# Fitting a minibinder to diphosphoinositol-polyphosphate diphosphatase

Let's begin with a proline, a rigid little ring of carbon flanked by glutamates in a surface loop. It belongs to our target, diphosphoinositol-polyphosphate diphosphatase, and we are going to edit a 69-residue helical minibinder that sits against it.

Here is the target: MKLKPNQTRTYDGEGFKKRAACLCFKNEREEEVLLVSSSRHPDQWIVPGGGMEPEEEPCGAAVREVFEEAGVKGKLGRLLGVFEQNQDRKHRTYVYVLTVTETLEAWEDSVNIGRKREWFTVDDAIKVLQSHKPVHAEYLRRLQLSCSPTNGNSILPSPQPNDNFPHYSATANTPSTGSVLGSSRR

And here is the starting binder: GEEERRALEAARALLEAAAEITDDEDALLDYFEQILEYFPLSPENRRIMLELYRQLKREVKRRAYAAAQ

This is the structural model for those sequences.
């Protein structure tokens, strides 16, 4: 019996480890983000996240991972993007914004491995991530580029109904593709 | 409880057996993930296998932290 999926090892995602992570913010202003210590390098900080479990959807995995690794619960917000690592182990990480509503004193990773957590301003988080986790620092840089508050109409992100899986907000306002003169997108 | 203890014992035995054959603990985790995703398990067996998988993840994480000590 072969249980390994027949993967194309191409852009269908085969060969890419699917992961989910959250930028966990203290409040909806998105100015202070929670980082956790790395388990392999406890003197280094990382964005909490990890591999999806079977049958799990990315948003469910993101919520579970921050509960397990960082000891927080919150309101899941928009999908910021899907980030690839192109090293030997290929990962695709779904990165969500999450507003923390509850912080636990004892949580799974603190009890089991002594994992630490700490709040950072976004700028400080980029600084501590950039030498050892440049992809995680890129999550925060992408946030800064996409965090373009609408002009007066909706200063707060509108309360997104969690339609189970946000499928239309992830990259709506990234100016990252080759913008033409008229600022149109394909 | 008793199911969690049995799952821990099975996860440890699987890690010990895998260490005799391979050092690639991430590959073992990936194999468990594929079983849980594609193999038709009863709800009860699925719960047991998921607990085994979670205990294995904890053990891999604990070993990585201890090695970094």
């Amino acid at each position: 019996m072969k249980l390994k999926p027949n993967q194309t090892r191409t852009y269908d995602g085969e060969g890419f480890k699917k992961r989910a992570a959250c930028l966990c913010f203290k409040n909806e202003r998105e100015e202070e983000v929670l980082l956790v210590s790395s388990s392999r390098h406890p003197d280094q900080w990382i964005v909490p996240g990890g591999g999806m479990e079977p049958e799990e959807e990315p948003c469910g995995a993101a919520v579970r991972e921050v509960f397990e690794e960082a000891g927080v619960k919150g309101k899941l917000g928009r999908l910021l993007g899907v980030f690839e690592q192109n090293q030997d182990r290929k990962h695709r990480t779904y990165v969500y914004v999450l507003t923390v509503t509850e912080t636990l004193e004892a949580w799974e990773d603190s009890v089991n491995i002594g994992r630490k957590r700490e709040w950072f301003t976004v700028d400080d988080a980029i600084k501590v991530l950039q030498s050892h986790k440049p992809v995680h620092a890129e999550y925060l840089r992408r946030l800064q580029l996409s965090c373009s508050p609408t002009n007066g109409n909706s200063i707060l992100p509108s309360p997104q109904p969690n339609d189970n899986f946000p499928h239309y907000s992830a990259t709506a306002n990234t100016p990252s593709t080759g913008s033409v003169l008229g600022s149109s997108r394909r | 409880g008793e199911e969690e203890r049995r799952a821990l014992e099975a996860a440890r035995a699987l890690l010990e057996a895998a260490a005799e054959i391979t050092d690639d603990e991430d590959a073992l985790l990936d194999y468990f993930e594929q079983i849980l995703e594609y193999f038709p398990l009863s709800p009860e067996n699925r719960r047991i296998m998921l607990e085994l998988y979670r205990q294995l993840k904890r053990e891999v994480k604990r070993r990585a932290y201890a090695a970094a000590q």

Every structure and binding change you will meet is a computer's prediction, and none is a measurement.

At the outset, the binder's second helix lies against the target's Pro54, that proline, and forms salt bridges with target Lys17. Its third helix runs past target Glu53, Glu108 and Asp109 toward Pro42 and Ile113. We compare each mutant with the best design so far, which we call the parent sequence.

## Ala19Leu and Tyr53Arg

The binder with Ala19Leu and Tyr53Arg is a stronger predicted hit than the parent sequence. Position 19, in the first helix, makes no lasting target contact either way. In the third helix, Tyr53 rested on target Glu53, whereas arginine rests on Pro54, despite the like charge of target Lys17 nearby.

The whole pose also moves. Binder Asp24 pairs with target Arg89, binder Lys57 swaps target Glu53 for Glu65, and binder Glu33 leaves target Lys17 and meets Thr8. We cannot credit either edit alone, and we carry both forward.

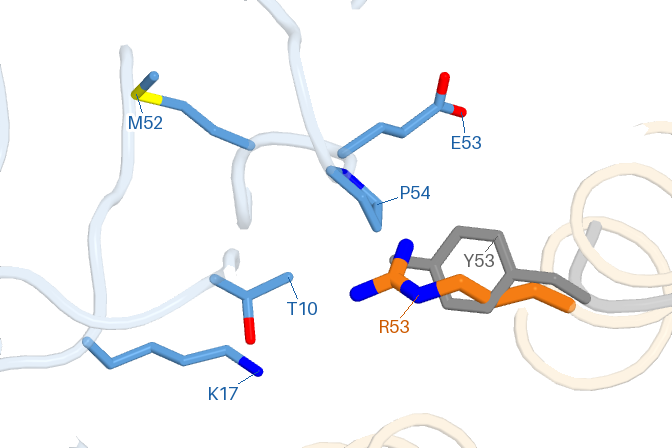
Tyr53Arg, with the old side chain gray, the new one orange, and target residues including Lys17, Glu53 and Pro54 blue. Here and below, any dashes link polar atoms that lie close in one sampled model; the text goes by what most predictions agree on, which may be fewer bonds.

## Asp23Tyr and Glu33Gln

In the Asp23Tyr and Glu33Gln mutant, predicted recognition of the target is poorer than in the parent sequence. The binder's loop residue Asp23 had a backbone hydrogen bond to target Arg40, while Glu33, in the second helix, lay against target Thr8, Thr10 and Pro54. The mutant cannot be placed reliably. Both edits remove a negative charge near a basic stretch of the target, but we can't apportion the blame.

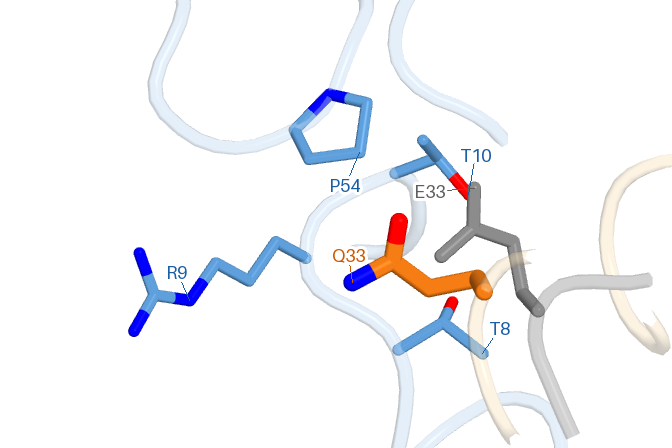
Glu33Gln beside target Thr8, Arg9, Thr10 and Pro54.

## Asp23Pro

Asp23Pro, when placed in the parent sequence, unfavorably shifts predicted binding. The parent has that backbone bond to target Arg40, and the mutant has no trustworthy pose. Proline lacks an amide hydrogen, restricts the backbone and carries no charge, any of which might unsettle this loop.

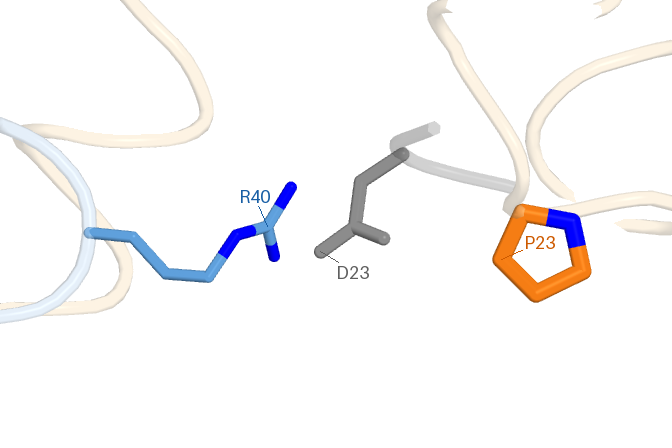
Asp23Pro laid onto the earlier design's pose, beside target Arg40.

## Asp23Glu and Leu29Met

With Asp23Glu and Leu29Met in place, the modelled binder appears to underperform the parent sequence. Glutamate keeps the backbone bond to target Arg40, and methionine, in the second helix, only grazes target Lys17, as leucine did. Farther away, binder Arg53 comes off target Pro54. That may matter, but the contacts don't tell us which edit is responsible.

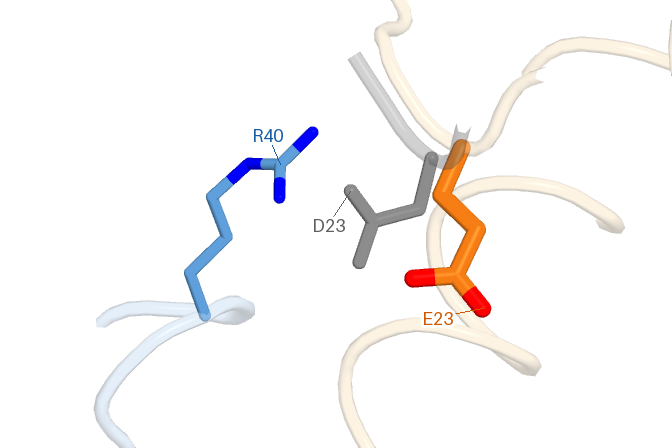
Asp23Glu beside target Arg40.

## Glu33Arg

Predicted binding after Glu33Arg moves sharply downward from the parent sequence. Glutamate fitted against target Thr8, Thr10 and Pro54, but with arginine no dependable pose emerges. Remember that target Lys17 is close by. A long, positive side chain plausibly brings both crowding and repulsion.

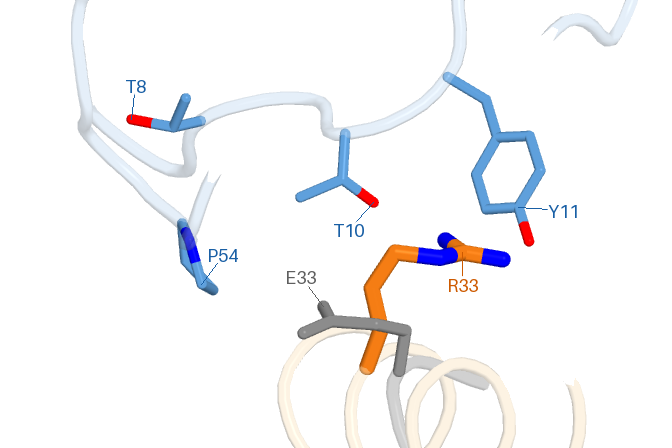
Glu33Arg beside target Thr8, Thr10, Tyr11 and Pro54.

## Glu33Asp

If the binder acquires Glu33Asp, the complex is expected to be more stable. Aspartate keeps the charge and is one carbon shorter. It touches target Thr8 but gives up Thr10 and Pro54, so look at what happens around it. Binder Glu37 now rests on target Thr8 and hydrogen-bonds to the backbone of Arg9. Binder Lys57 gains a salt bridge with target Glu68, though binder Lys61 leaves target Ile113.

My inference is that a short acid lets the helix settle more comfortably. This mutant becomes the parent sequence.

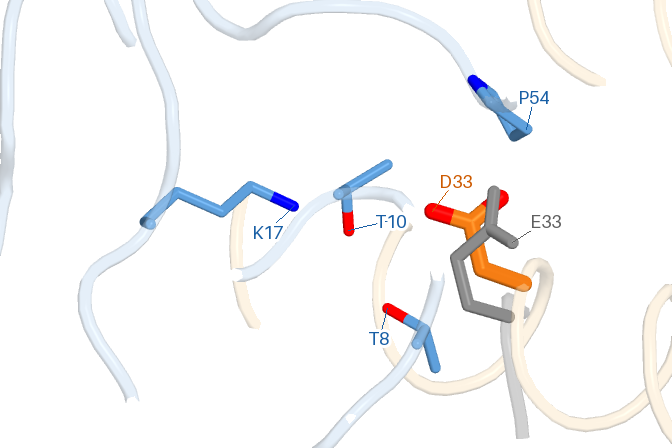
Glu33Asp beside target Thr8, Thr10, Lys17 and Pro54.

## Glu37Gln

The binder with Glu37Gln is predicted to be a comparable hit to the parent sequence. This second-helix glutamate touched target Thr8 and held Arg9 by both salt bridge and backbone hydrogen bond. Neutral glutamine merely brushes target Pro5, Asn6 and Arg9, and binder Asp33 loses Thr8 too. A new salt bridge from binder Lys61 to target Glu69 may compensate. We keep Glu37.

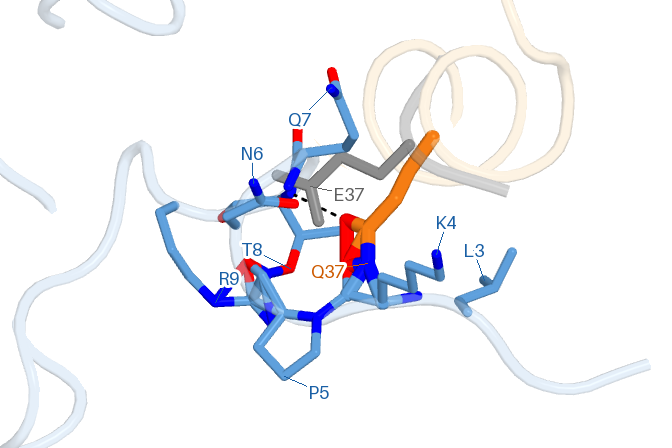
Glu37Gln beside the target segment from Leu3 to Arg9.

## Asp26Gln

In the Asp26Gln mutant, modelled recognition falls below that of the parent sequence. Early in the second helix, Asp26 formed a salt bridge with target Arg89 and a hydrogen bond with His91. Glutamine still leans on Arg89 but makes neither bond, and a salt bridge between binder Asp23 and target Arg40 also goes. The negative charge seems to matter here.

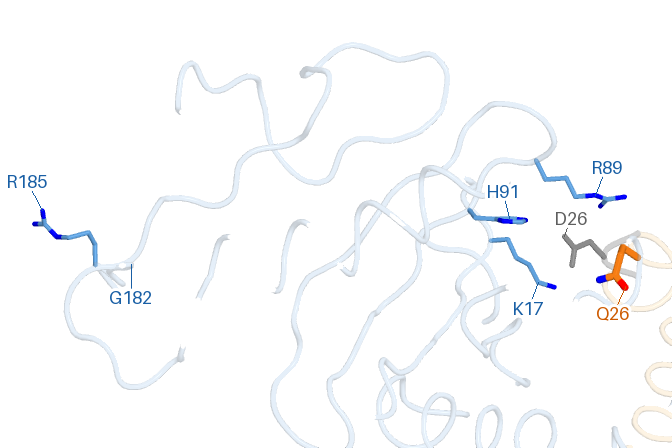
Asp26Gln with target residues including Lys17, Arg89 and His91.

## Gln34Ala

Gln34Ala leaves predicted binding about where it was. The glutamine, in the second helix, lay against target Thr8, while alanine makes no consistent contact. Elsewhere, binder Arg54 approaches the like-charged target Arg64. The Thr8 contact apparently contributes little, and the parent sequence stands.

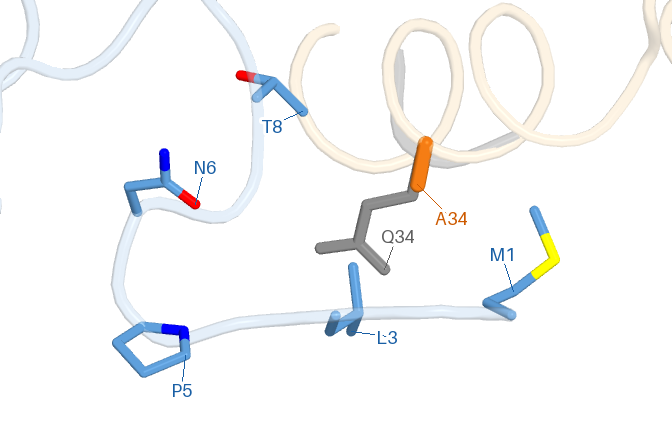
Gln34Ala beside target Met1, Leu3, Pro5, Asn6 and Thr8.

## Leu36Tyr

With Leu36Tyr in place, the binder is predicted to outbind the parent sequence. Now we are back at our proline. From the second helix, leucine scarcely reached target Pro54, but tyrosine packs against it and hydrogen-bonds to target Glu55. Aromatic rings sit well on prolines, and the hydroxyl suits the acidic surroundings, which probably explains the gain.

Binder Asp33 also picks up a hydrogen bond to target Thr10, while binder Asp23 loses its salt bridge with target Arg40. We carry Tyr36 forward.

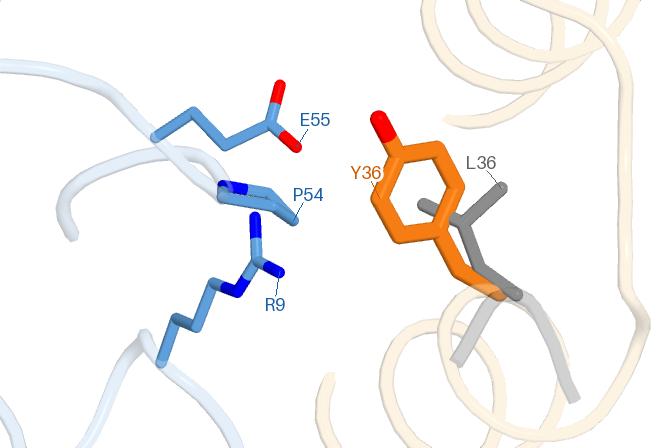
Leu36Tyr beside target Arg9, Pro54 and Glu55.

## Gln34Glu

Predicted binding after Gln34Glu moves neither up nor down to any clear degree. In this parent, the glutamine only skims target Thr8, and glutamate finds no regular partner. Binder Glu37 gains a salt bridge with target Lys4 and binder Tyr36 a backbone hydrogen bond with target Asn6, but binder Asp33 slips off Thr8. These changes may cancel out, and we keep Gln34.

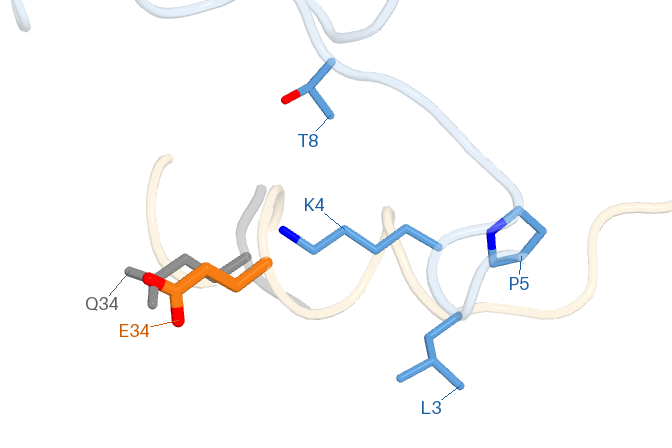
Gln34Glu beside target Leu3, Lys4, Pro5 and Thr8.

## Asp26Glu

Give the binder Asp26Glu, and we expect a more stable complex. In the current parent, aspartate rests on target Arg89 and pairs with its charge. Glutamate does the same, and also packs against and hydrogen-bonds to target His91. Binder Asp33, meanwhile, gains a salt bridge with target Lys17.

Recall that glutamine, of similar length, fared worse at this position. Reach seems to help when the charge comes with it. Glu26 joins the parent sequence.

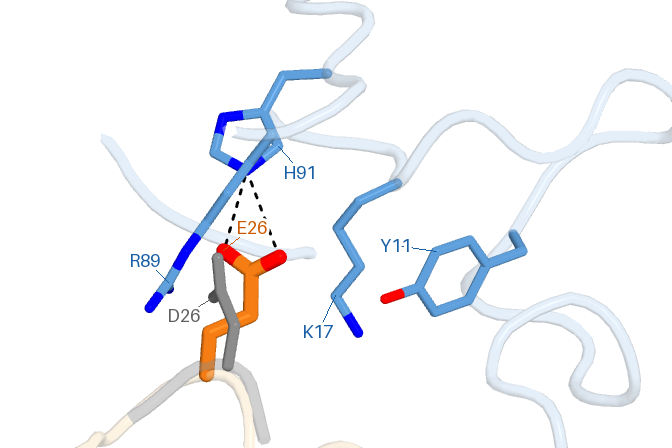
Asp26Glu beside target Tyr11, Lys17, Arg89 and His91.

## Gln34Glu alongside Glu26

The binder with Gln34Glu is, by prediction, about as good a hit as this new parent sequence. Here the glutamine hydrogen-bonds to the backbone of target Leu3 and Lys4 and touches Leu3 and Thr8. Glutamate trades all that for packing and a salt bridge with Lys4. It looks like an even exchange, so Gln34 stays.

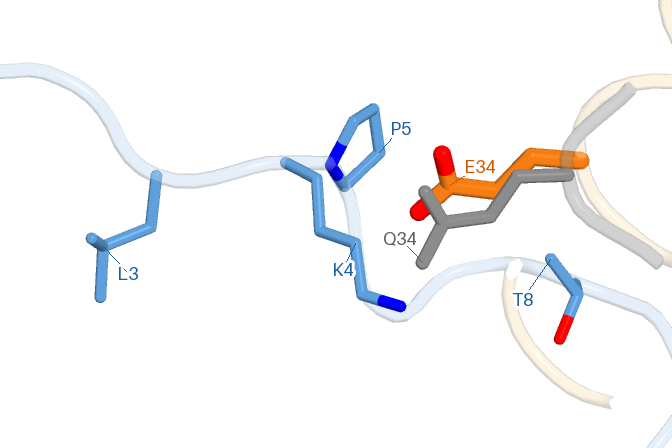
Gln34Glu in the Glu26 background, beside target Leu3, Lys4, Pro5 and Thr8.

## Leu56Val

In the Leu56Val mutant, computed recognition is poorer than in the parent sequence. Neither side chain at this third-helix position keeps contact with the target, and added packing of binder Lys61 on target Asp109 doesn't explain a loss. Valine is smaller and less suited to helices, so the cost may lie within the binder's own fold.

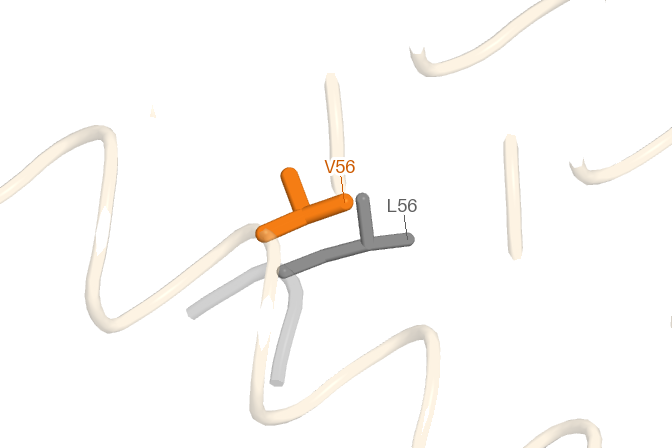
Leu56Val, with no target residue near enough to be drawn.

## Tyr65His

Tyr65His, placed in the parent sequence, leaves modelled binding essentially unchanged. Near the end of the third helix, tyrosine lay on target Pro42 and Ile113. Histidine keeps Ile113 and exchanges Pro42 for hydrogen bonds to the backbone of target Ser39 and Ile113. Binder Lys61 also meets target Ile113, and binder Glu37 packs on target Arg9. Polar contacts may replace the lost packing, and we keep Tyr65.

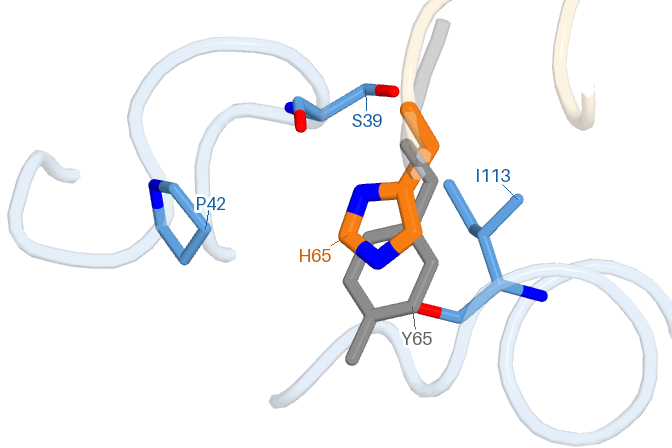
Tyr65His beside target Ser39, Pro42 and Ile113.

## What this target wants

The best design overall carries Ala19Leu, Asp26Glu, Glu33Asp, Leu36Tyr and Tyr53Arg. It is predicted to bind far better than the starting binder, with a confidently modelled interface.

Here is its sequence: GEEERRALEAARALLEAALEITDDEEALLDYFDQIYEYFPLSPENRRIMLELRRQLKREVKRRAYAAAQ

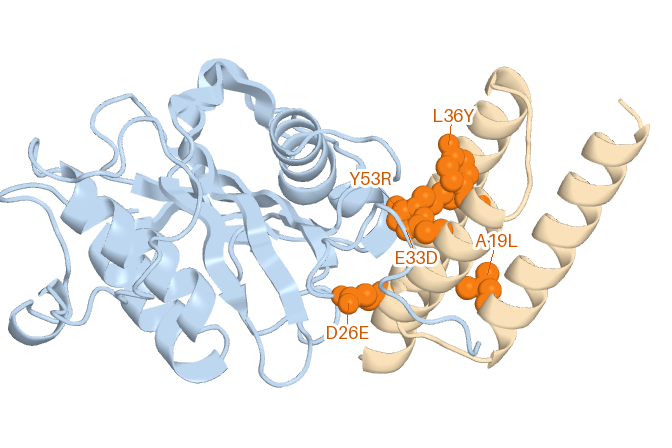
The final complex, with the target pale blue, the binder pale orange, and side chains that differ from the start as orange spheres.

So what do the predictions favor? First, acids on the binder facing the target's basic side: a long one, Glu26, for target Arg89 and His91, and a short one, Asp33, for target Thr10 and Lys17. Binder Asp24 and Asp30 add salt bridges, though we never vary them.

Second, they favor an aromatic ring at binder position 36 against target Pro54. Binder Leu50 and Arg53 help cover that proline, and the ring's hydrogen bond to target Glu55 is absent from the final model.

Third, the favored design faces the target's acids with a basic third helix. Binder Arg54 meets target Glu53, Lys57 meets Glu65 and Glu68, Arg58 meets Glu108, and Lys61 meets Asp109, although none of these is tested by an edit.

Binder positions 34, 37 and 65 tolerate the substitutions tried. The predictions argue against proline at 23, where no mutant improves on aspartate, against neutralizing 26, against valine at 56, and above all against arginine at 33.